# Substitutions in a minibinder against a decapod glutathione transferase

Target, a glutathione transferase from Decapoda: MTYQLKYLSLRARGEAVRWVLKVAGVTYTEETIDIFREWPGRKHEFKFRKVPELVVDGKPLHQTTVICRFLGERHDLASGDLWTTTRQMEVVEALHDLANSMASALMARVQGDEERQKVMVGLAEAQFPVVLSNIEERITNKGWILSQQMTWVDVFIAAYLDVYENYFPGEVAKFPLCEALRRRVQDMPVIKAWREERPPWHPFEDPQGLVAPSGGPP

Starting binder, 63 residues: SLLDLGLSDEARAELAFAISFDGSLADFWDDDGKPTPELRRAIVNILRKHKGEEAAEKYLAST

Modelled complex:
Amino acid sequence: MTYQLKYLSLRARGEAVRWVLKVAGVTYTEETIDIFREWPGRKHEFKFRKVPELVVDGKPLHQTTVICRFLGERHDLASGDLWTTTRQMEVVEALHDLANSMASALMARVQGDEERQKVMVGLAEAQFPVVLSNIEERITNKGWILSQQMTWVDVFIAAYLDVYENYFPGEVAKFPLCEALRRRVQDMPVIKAWREERPPWHPFEDPQGLVAPSGGPP
Amino acid sequence: SLLDLGLSDEARAELAFAISFDGSLADFWDDDGKPTPELRRAIVNILRKHKGEEAAEKYLAST
């Protein structure tokens, strides 16, 4: 089984895939695409004109949540129960919707559209406690979402909550089970090692760093 | 091109993150690889913020 991840030189929507790959203990390579120099001329190479893409034995797979679920199911990082996985996907999709609201707020900010930014931030702030409360209700006494063992969903959620914490510092901490999940996954040896290894060009998720938009090495 | 605008690493990173986190990554460039109006609005504002009004106006005049 060969895996090649194709993504930008950023954490953004690709980092959850990296965390799931690392937790699954699989070997993969990464091709980094420069967002300004390469992406405009290369976007047509990708089925939905988006990344991340995971190439699995030469066959491309698209969409972050689809990729993460595939890896979880293949590498014993899934519940194995249809109803459990279906209910886990509810909070996966809800958190993904929240991320889209945050993405809209960020775009409005960089465009200087203060009115739209205010609206989009307000929507994200209203949605955040609803989503995290629903995640909290699904965390079992073992600390995993609807499961007695860690699944790809826990890893995915932790990666996205880590991104959200960078933009709303202290807000995840108001939800102690979500905060505990985030820290537990973040502190796994394989994830800690990756966080130390990854290039410093991820400033949005590392407030101490600066990054050039051009690609860094995998 | 966008890389020729003399933006700092911080300005480029801010723009890159907003573009990459948006679900419509491809829609920021047209089929000829030129910035769409949505990306141009972001470029203009980032230039104004980080290099001043003259830089933003020069960019607008060139597009």
């Amino acid at each position: 089984m060969t895996y090649q991840l194709k993504y930008l030189s950023l954490r953004a929507r690709g980092e959850a895939v990296r965390w799931v790959l690392k937790v699954a203990g699989v070997t993969y390579t990464e091709e980094t695409i420069d967002i300004f120099r390469e992406w405009p001329g290369r976007k047509h190479e990708f089925k939905f004109r988006k990344v991340p893409e995971l190439v699995v034995d030469g066959k491309p797979l698209h969409q972050t949540t689809v990729i993460c679920r595939f890896l979880g199911e293949r590498h014993d990082l899934a519940s194995g129960d249809l109803w459990t996985t279906t209910r886990q996907m509810e909070v996966v999709e809800a958190l993904h919707d929240l991320a889209n609201s945050m993405a809209s707020a960020l775009m409005a900010r960089v465009q200087g559209d203060e009115e739209r930014q205010k609206v989009m931030v307000g929507l994200a702030e209203a949605q955040f406690p609803v989503v995290l409360s629903n995640i909290e209700e699904r965390i079992t006494n073992k600390g995993w979402i609807l499961s007695q063992q860690m699944t790809w969903v826990d890893v995915f959620i932790a990666a996205y909550l880590d991104v959200y914490e960078n933009y709303f510092p202290g807000e995840v901490a108001k939800f102690p089970l979500c905060e505990a999940l985030r820290r537990r996954v973040q502190d796994m040896p394989v994830i800690k090692a990756w966080r130390e290894e990854r290039p410093p060009w991820h400033p949005f998720e590392d407030p101490q760093g600066l990054v050039a938009p051009s690609g860094g090495p995998p | 091109s966008l890389l020729d605008l003399g933006l700092s690493d911080e300005a480029r990173a801010e723009l890159a993150f907003a573009i990459s986190f948006d679900g419509s990554l491809a829609d920021f460039w047209d089929d000829d690889g030129k910035p769409t109006p949505e990306l141009r609005r972001a470029i203009v504002n980032i230039l104004r913020k980080h290099k001043g009004e003259e830089a933003a106006e020069k960019y607008l005049a060139s597009t």

The binder's first helix lies across target I35, F36, L106, M107, V110 and F204, with binder F21 reaching toward A12, R13 and V163. The following loop meets target W39, P40, K43, R49 and K50, and the second helix rests against V110 and Q111. All structures and binding outcomes here are computed predictions, with no experimental measurements behind them.

## Trial 1

F21W and R41K give a predicted gain and become the working design. In helix 1, binder W21 keeps the phenylalanine's contacts, adds target M102, L106 and Y160, and hydrogen-bonds to Y167. The larger indole probably fills this pocket better. In helix 2, K41 packs against target Q111, which the arginine only grazed, and forms a salt bridge with D113. Either substitution could be responsible.

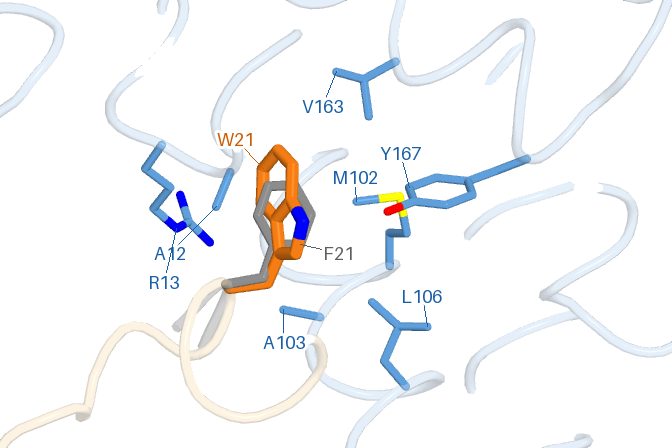
F21W with target R13, M102, L106 and Y167, showing the old side chain in gray, the new in orange and target residues in blue. The close-ups each come from a single predicted structure, whose polar contacts are dashed; the description keeps to bonds found in a majority of the models.

## Trial 2

R12T with E14L brings a predicted loss and is dropped. Both helix 1 positions keep their target partners, F36 and V110 respectively. Elsewhere, binder W21 loses target L106 and binder I46 loses V110, which suggests slightly altered seating.

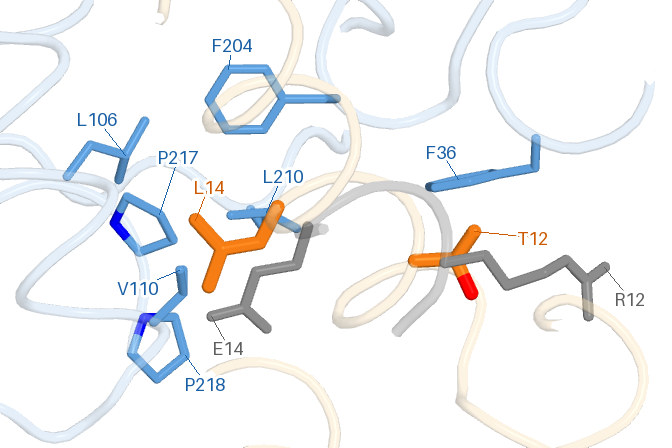
R12T and E14L with target F36, V110 and F204.

## Trial 3

Together, R12H, A13L, E14H and N45A cause a large predicted loss and are discarded. The binder shifts: H12 and H14 only brush target F36 and V110, and L13 leaves H202 and F204. In helix 2, A45 lacks the amide that hydrogen-bonded to the target's V110 backbone. That missing bond and the added bulk at position 13 are both plausible causes.

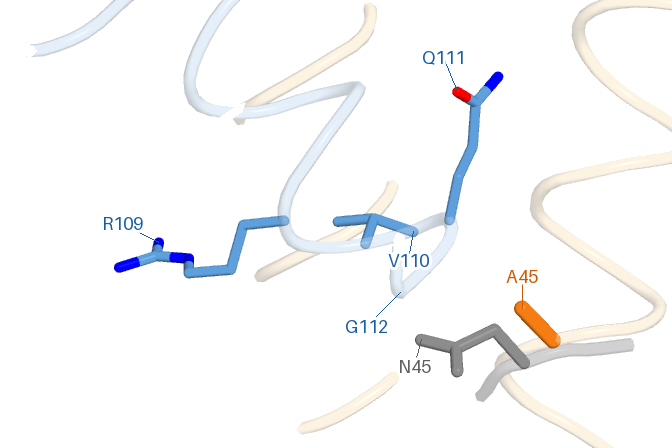
N45A with target V110, Q111 and G112.

## Trial 4

A predicted gain follows A13S, F17V, S20A and L25P, and all join the working design. Binder S13 keeps target H202 and F204, while A20 packs against L10, which the serine only skimmed. V17 gives up the phenylalanine's contacts with target L106, Y167, P207 and L210, retaining E205, and loop residue P25 eases away from W39.

Meanwhile, binder A16 gains target H202, and A26 gains W39 and K43. Smaller side chains may let the binder settle closer, though no substitution is tested alone.

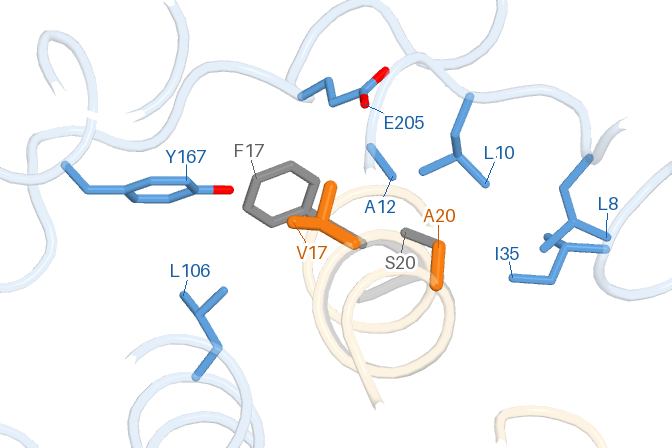
F17V and S20A with target L10, L106, Y167 and E205.

## Trial 5

L3V and A26L leave predicted binding about level and are not kept. Near the binder's N-terminus, V3 holds target R37 but loses F36. L26 gives up the alanine's packing on target W39, K43 and R49 and its backbone hydrogen bond to K43. The loop seems to compensate, as binder D27 forms a salt bridge with K43 and S24 a backbone hydrogen bond with K50.

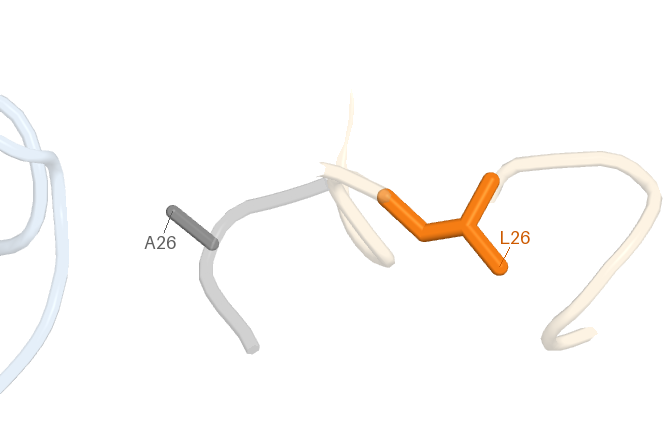
A26L, with the old binder laid onto the new pose and no target residue near enough to draw.

## Trial 6

For A26M with D30I, the result is a large predicted loss, and neither is retained. The variant has no reliable placement, so its contacts are unknown. Both original loop residues made backbone hydrogen bonds to target K43. Since leucine was accommodated at 26, bulk there is an incomplete explanation; the β-branched isoleucine at 30 may disturb the loop's shape.

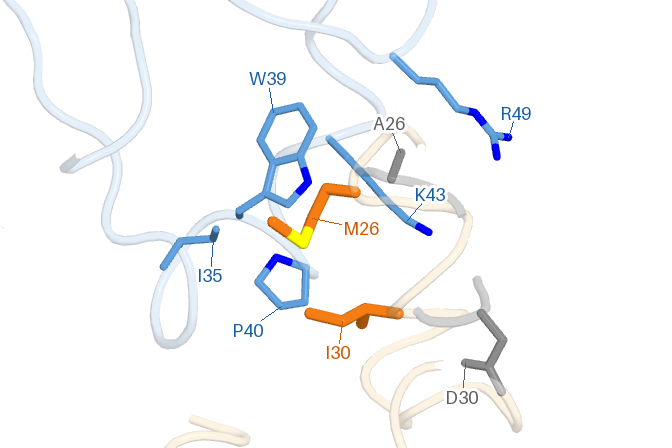
A26M and D30I laid onto the earlier design's pose, with target W39, K43 and R49.

## Trial 7

R12L and A18V produce a predicted loss, so the working design stands. Binder L12 still lies against target F36, and V18 against L106, M107 and V110. However, binder W21 loses target A103 and binder A42 loses Q111. Valine's extra methyl groups may hold helix 1 away from a surface that alanine already fits.

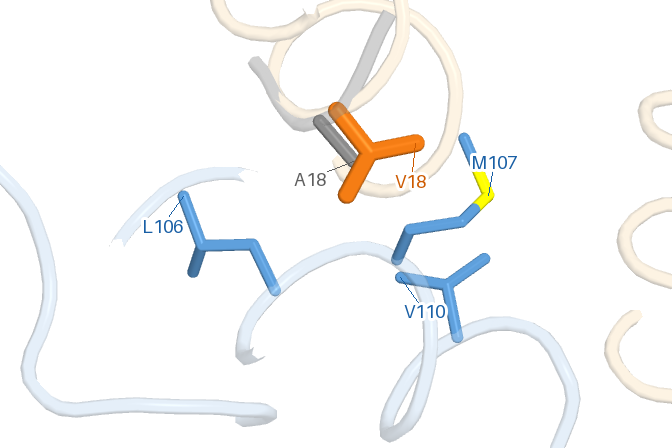
A18V with target L106, M107 and V110.

## Trial 8

E10L paired with A18K yields a large predicted loss and is set aside. No dependable pose emerges. In the working design, binder E10 touches target F204, and A18 nestles among L106, M107 and V110. A long, charged lysine seems poorly suited to that nonpolar patch, although E10L could contribute.

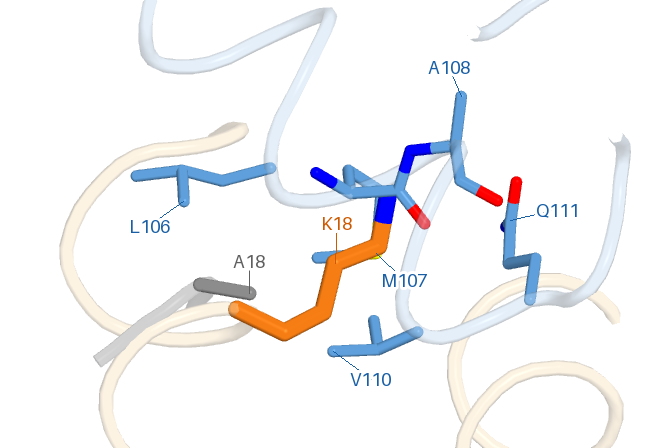
A18K laid onto the earlier design's pose, with target L106, M107 and V110.

## Trial 9

With L15Y and S24D comes a large predicted loss, and the pair is dropped. The complex cannot be modelled with confidence. Binder L15 packed against target F36, where tyrosine may be too bulky. Loop residue S24 only grazed target K50, which might be expected to welcome an aspartate, so the cause remains unresolved.

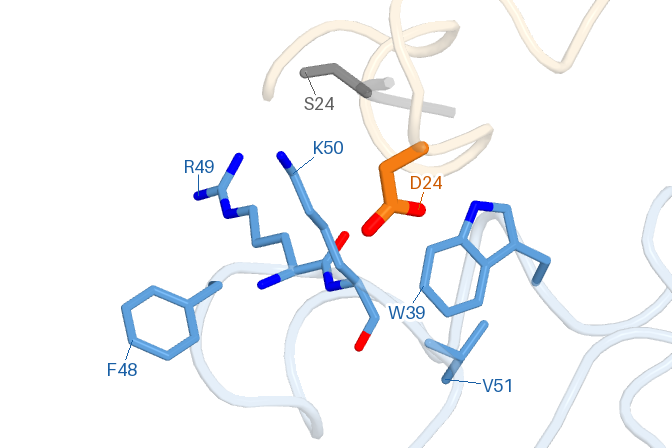
S24D laid onto the earlier design's pose, with target W39, R49 and K50.

## Trial 10

S13Y and V17R lead to a predicted loss and go no further. Binder Y13 keeps target F204 but trades H202 for L10, and nearby A16 also loses H202. R17 gives up the valine's packing on target E205 and sits near the positively charged R109. Crowding and charge repulsion are both reasonable explanations.

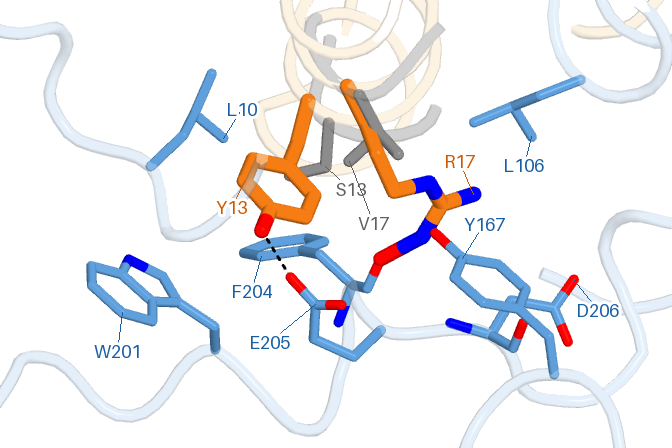
S13Y and V17R with target L10, F204 and E205.

## Trial 11

E10Q and E38M make no appreciable predicted difference and are not adopted. Binder Q10 packs on target F204 as the glutamate did. In helix 2, M38 preserves the backbone hydrogen bond to target Q111. Neither contact appears to need a negative charge.

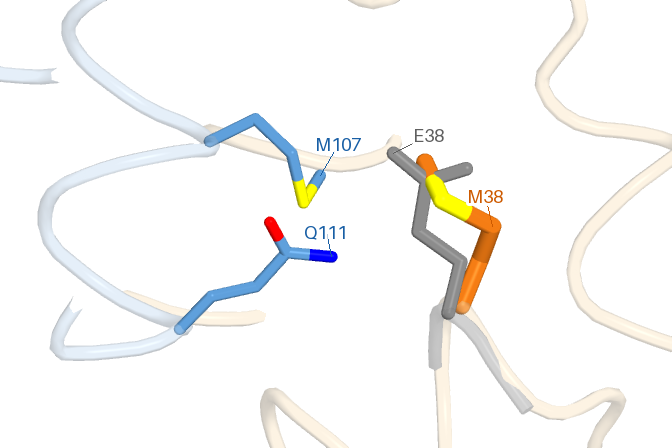
E38M with target M107 and Q111.

## Trial 12

After E10F and E14S, predicted binding is essentially unchanged, as is the working design. Binder F10 keeps target F204 and reaches the C-terminal G216, P217 and P218. S14 exchanges packing on target V110 for a hydrogen bond to R109, and binder I46 also loses V110. These changes may cancel, or the target's tail may offer little grip.

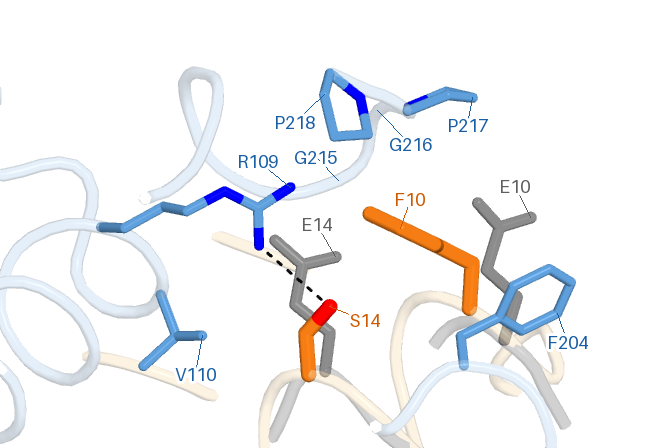
E10F and E14S with target R109, V110, F204 and P217.

## Trial 13

D22T and H50Y deliver a predicted gain and enter the working design. At the end of helix 1, binder T22 lightly touches target R13 and A103, as the aspartate did, and now M107 too. Position 50 in helix 2 has no persistent target contact before or after. The contacts do not explain the gain; removing a charge beside nonpolar surface, or stabilizing the binder's fold, might.

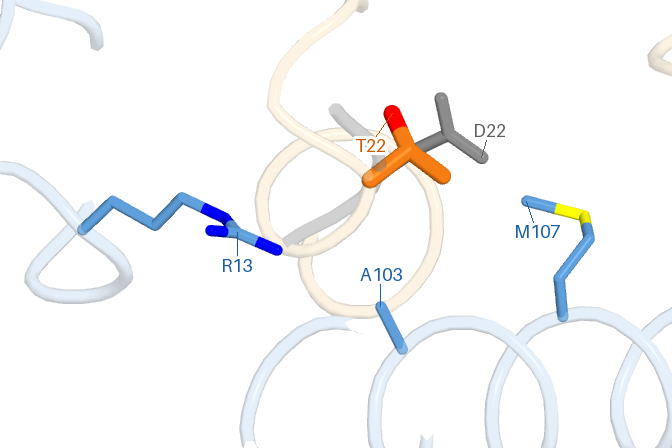
D22T with target R13, A103 and M107.

## Trial 14

R12L with G33Q is neutral in the prediction and is not carried forward. Binder L12 again packs on target F36, while loop residue Q33 lies against P40 and G41, where glycine scarcely reached P40. Leucine's tolerance here points toward A18V as the source of the loss in trial 7, although the backgrounds differ.

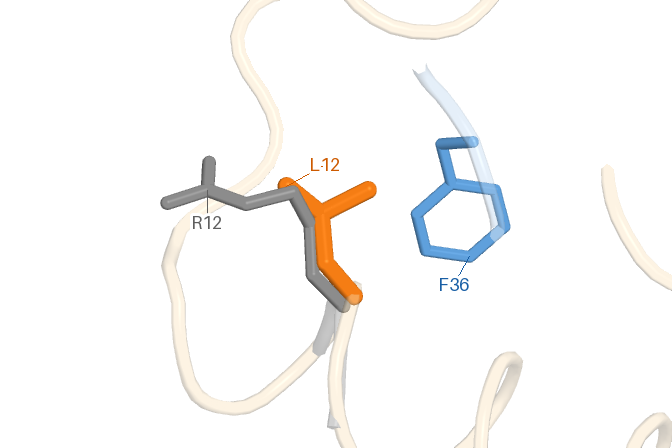
R12L with target F36.

## Trial 15

D9E and G33Q give neither a predicted gain nor a loss, and are left out. In helix 1, binder E9 loses the aspartate's contact with target F204, while Q33 again meets P40 and G41. In neither pairing does this extra loop contact bring a net benefit.

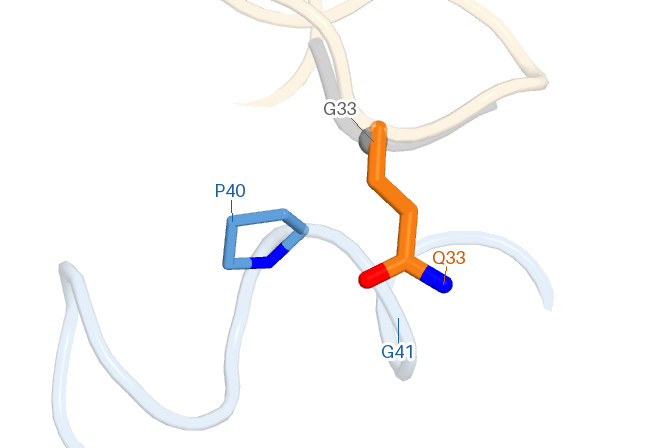
G33Q with target P40 and G41.

## The final design

The best design is that of trial 13, carrying A13S, F17V, S20A, F21W, D22T, L25P, R41K and H50Y. It shows a large predicted gain over the start, with a confidently modelled interface.

Final binder: SLLDLGLSDEARSELAVAIAWTGSPADFWDDDGKPTPELRKAIVNILRKYKGEEAAEKYLAST

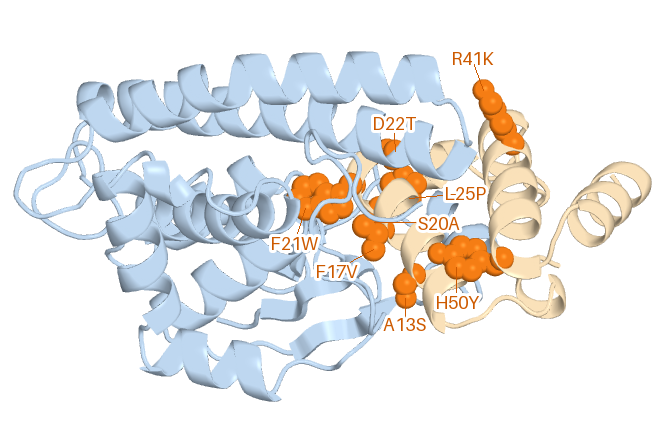
The final complex, with the target pale blue, the binder pale orange and side chains that differ from the start as orange spheres.

## What the predictions favor

On helix 1, the predictions favor one large aromatic anchor among small residues. Binder W21 fills the pocket bounded by target A12, R13, A103, L106, Y160 and V163, though its hydrogen bond to Y167 is absent from the final model. Alanine suits position 18 against target L106, M107 and V110, and compact S13, A16, V17 and A20 line the face toward L10, H202, F204 and E205. Binder L15 and I19 cover target F36 and I35.

In the loop, binder P25 and W29 pack on target W39, and D31 pairs with K43 and R49. Helix 2 holds the target's V110–D113 stretch through nonpolar A42 and I46, the N45 amide and the positive charge of K41. Binder positions 10, 33 and 38 appear more permissive.

The predictions argue against bulk at binder positions 13 and 18, a positive charge at 17 or 18, and removal of the N45 amide. The pairs A26M with D30I and L15Y with S24D are also disfavored. Because every substitution is tested alongside others, these residue-level preferences remain inferences.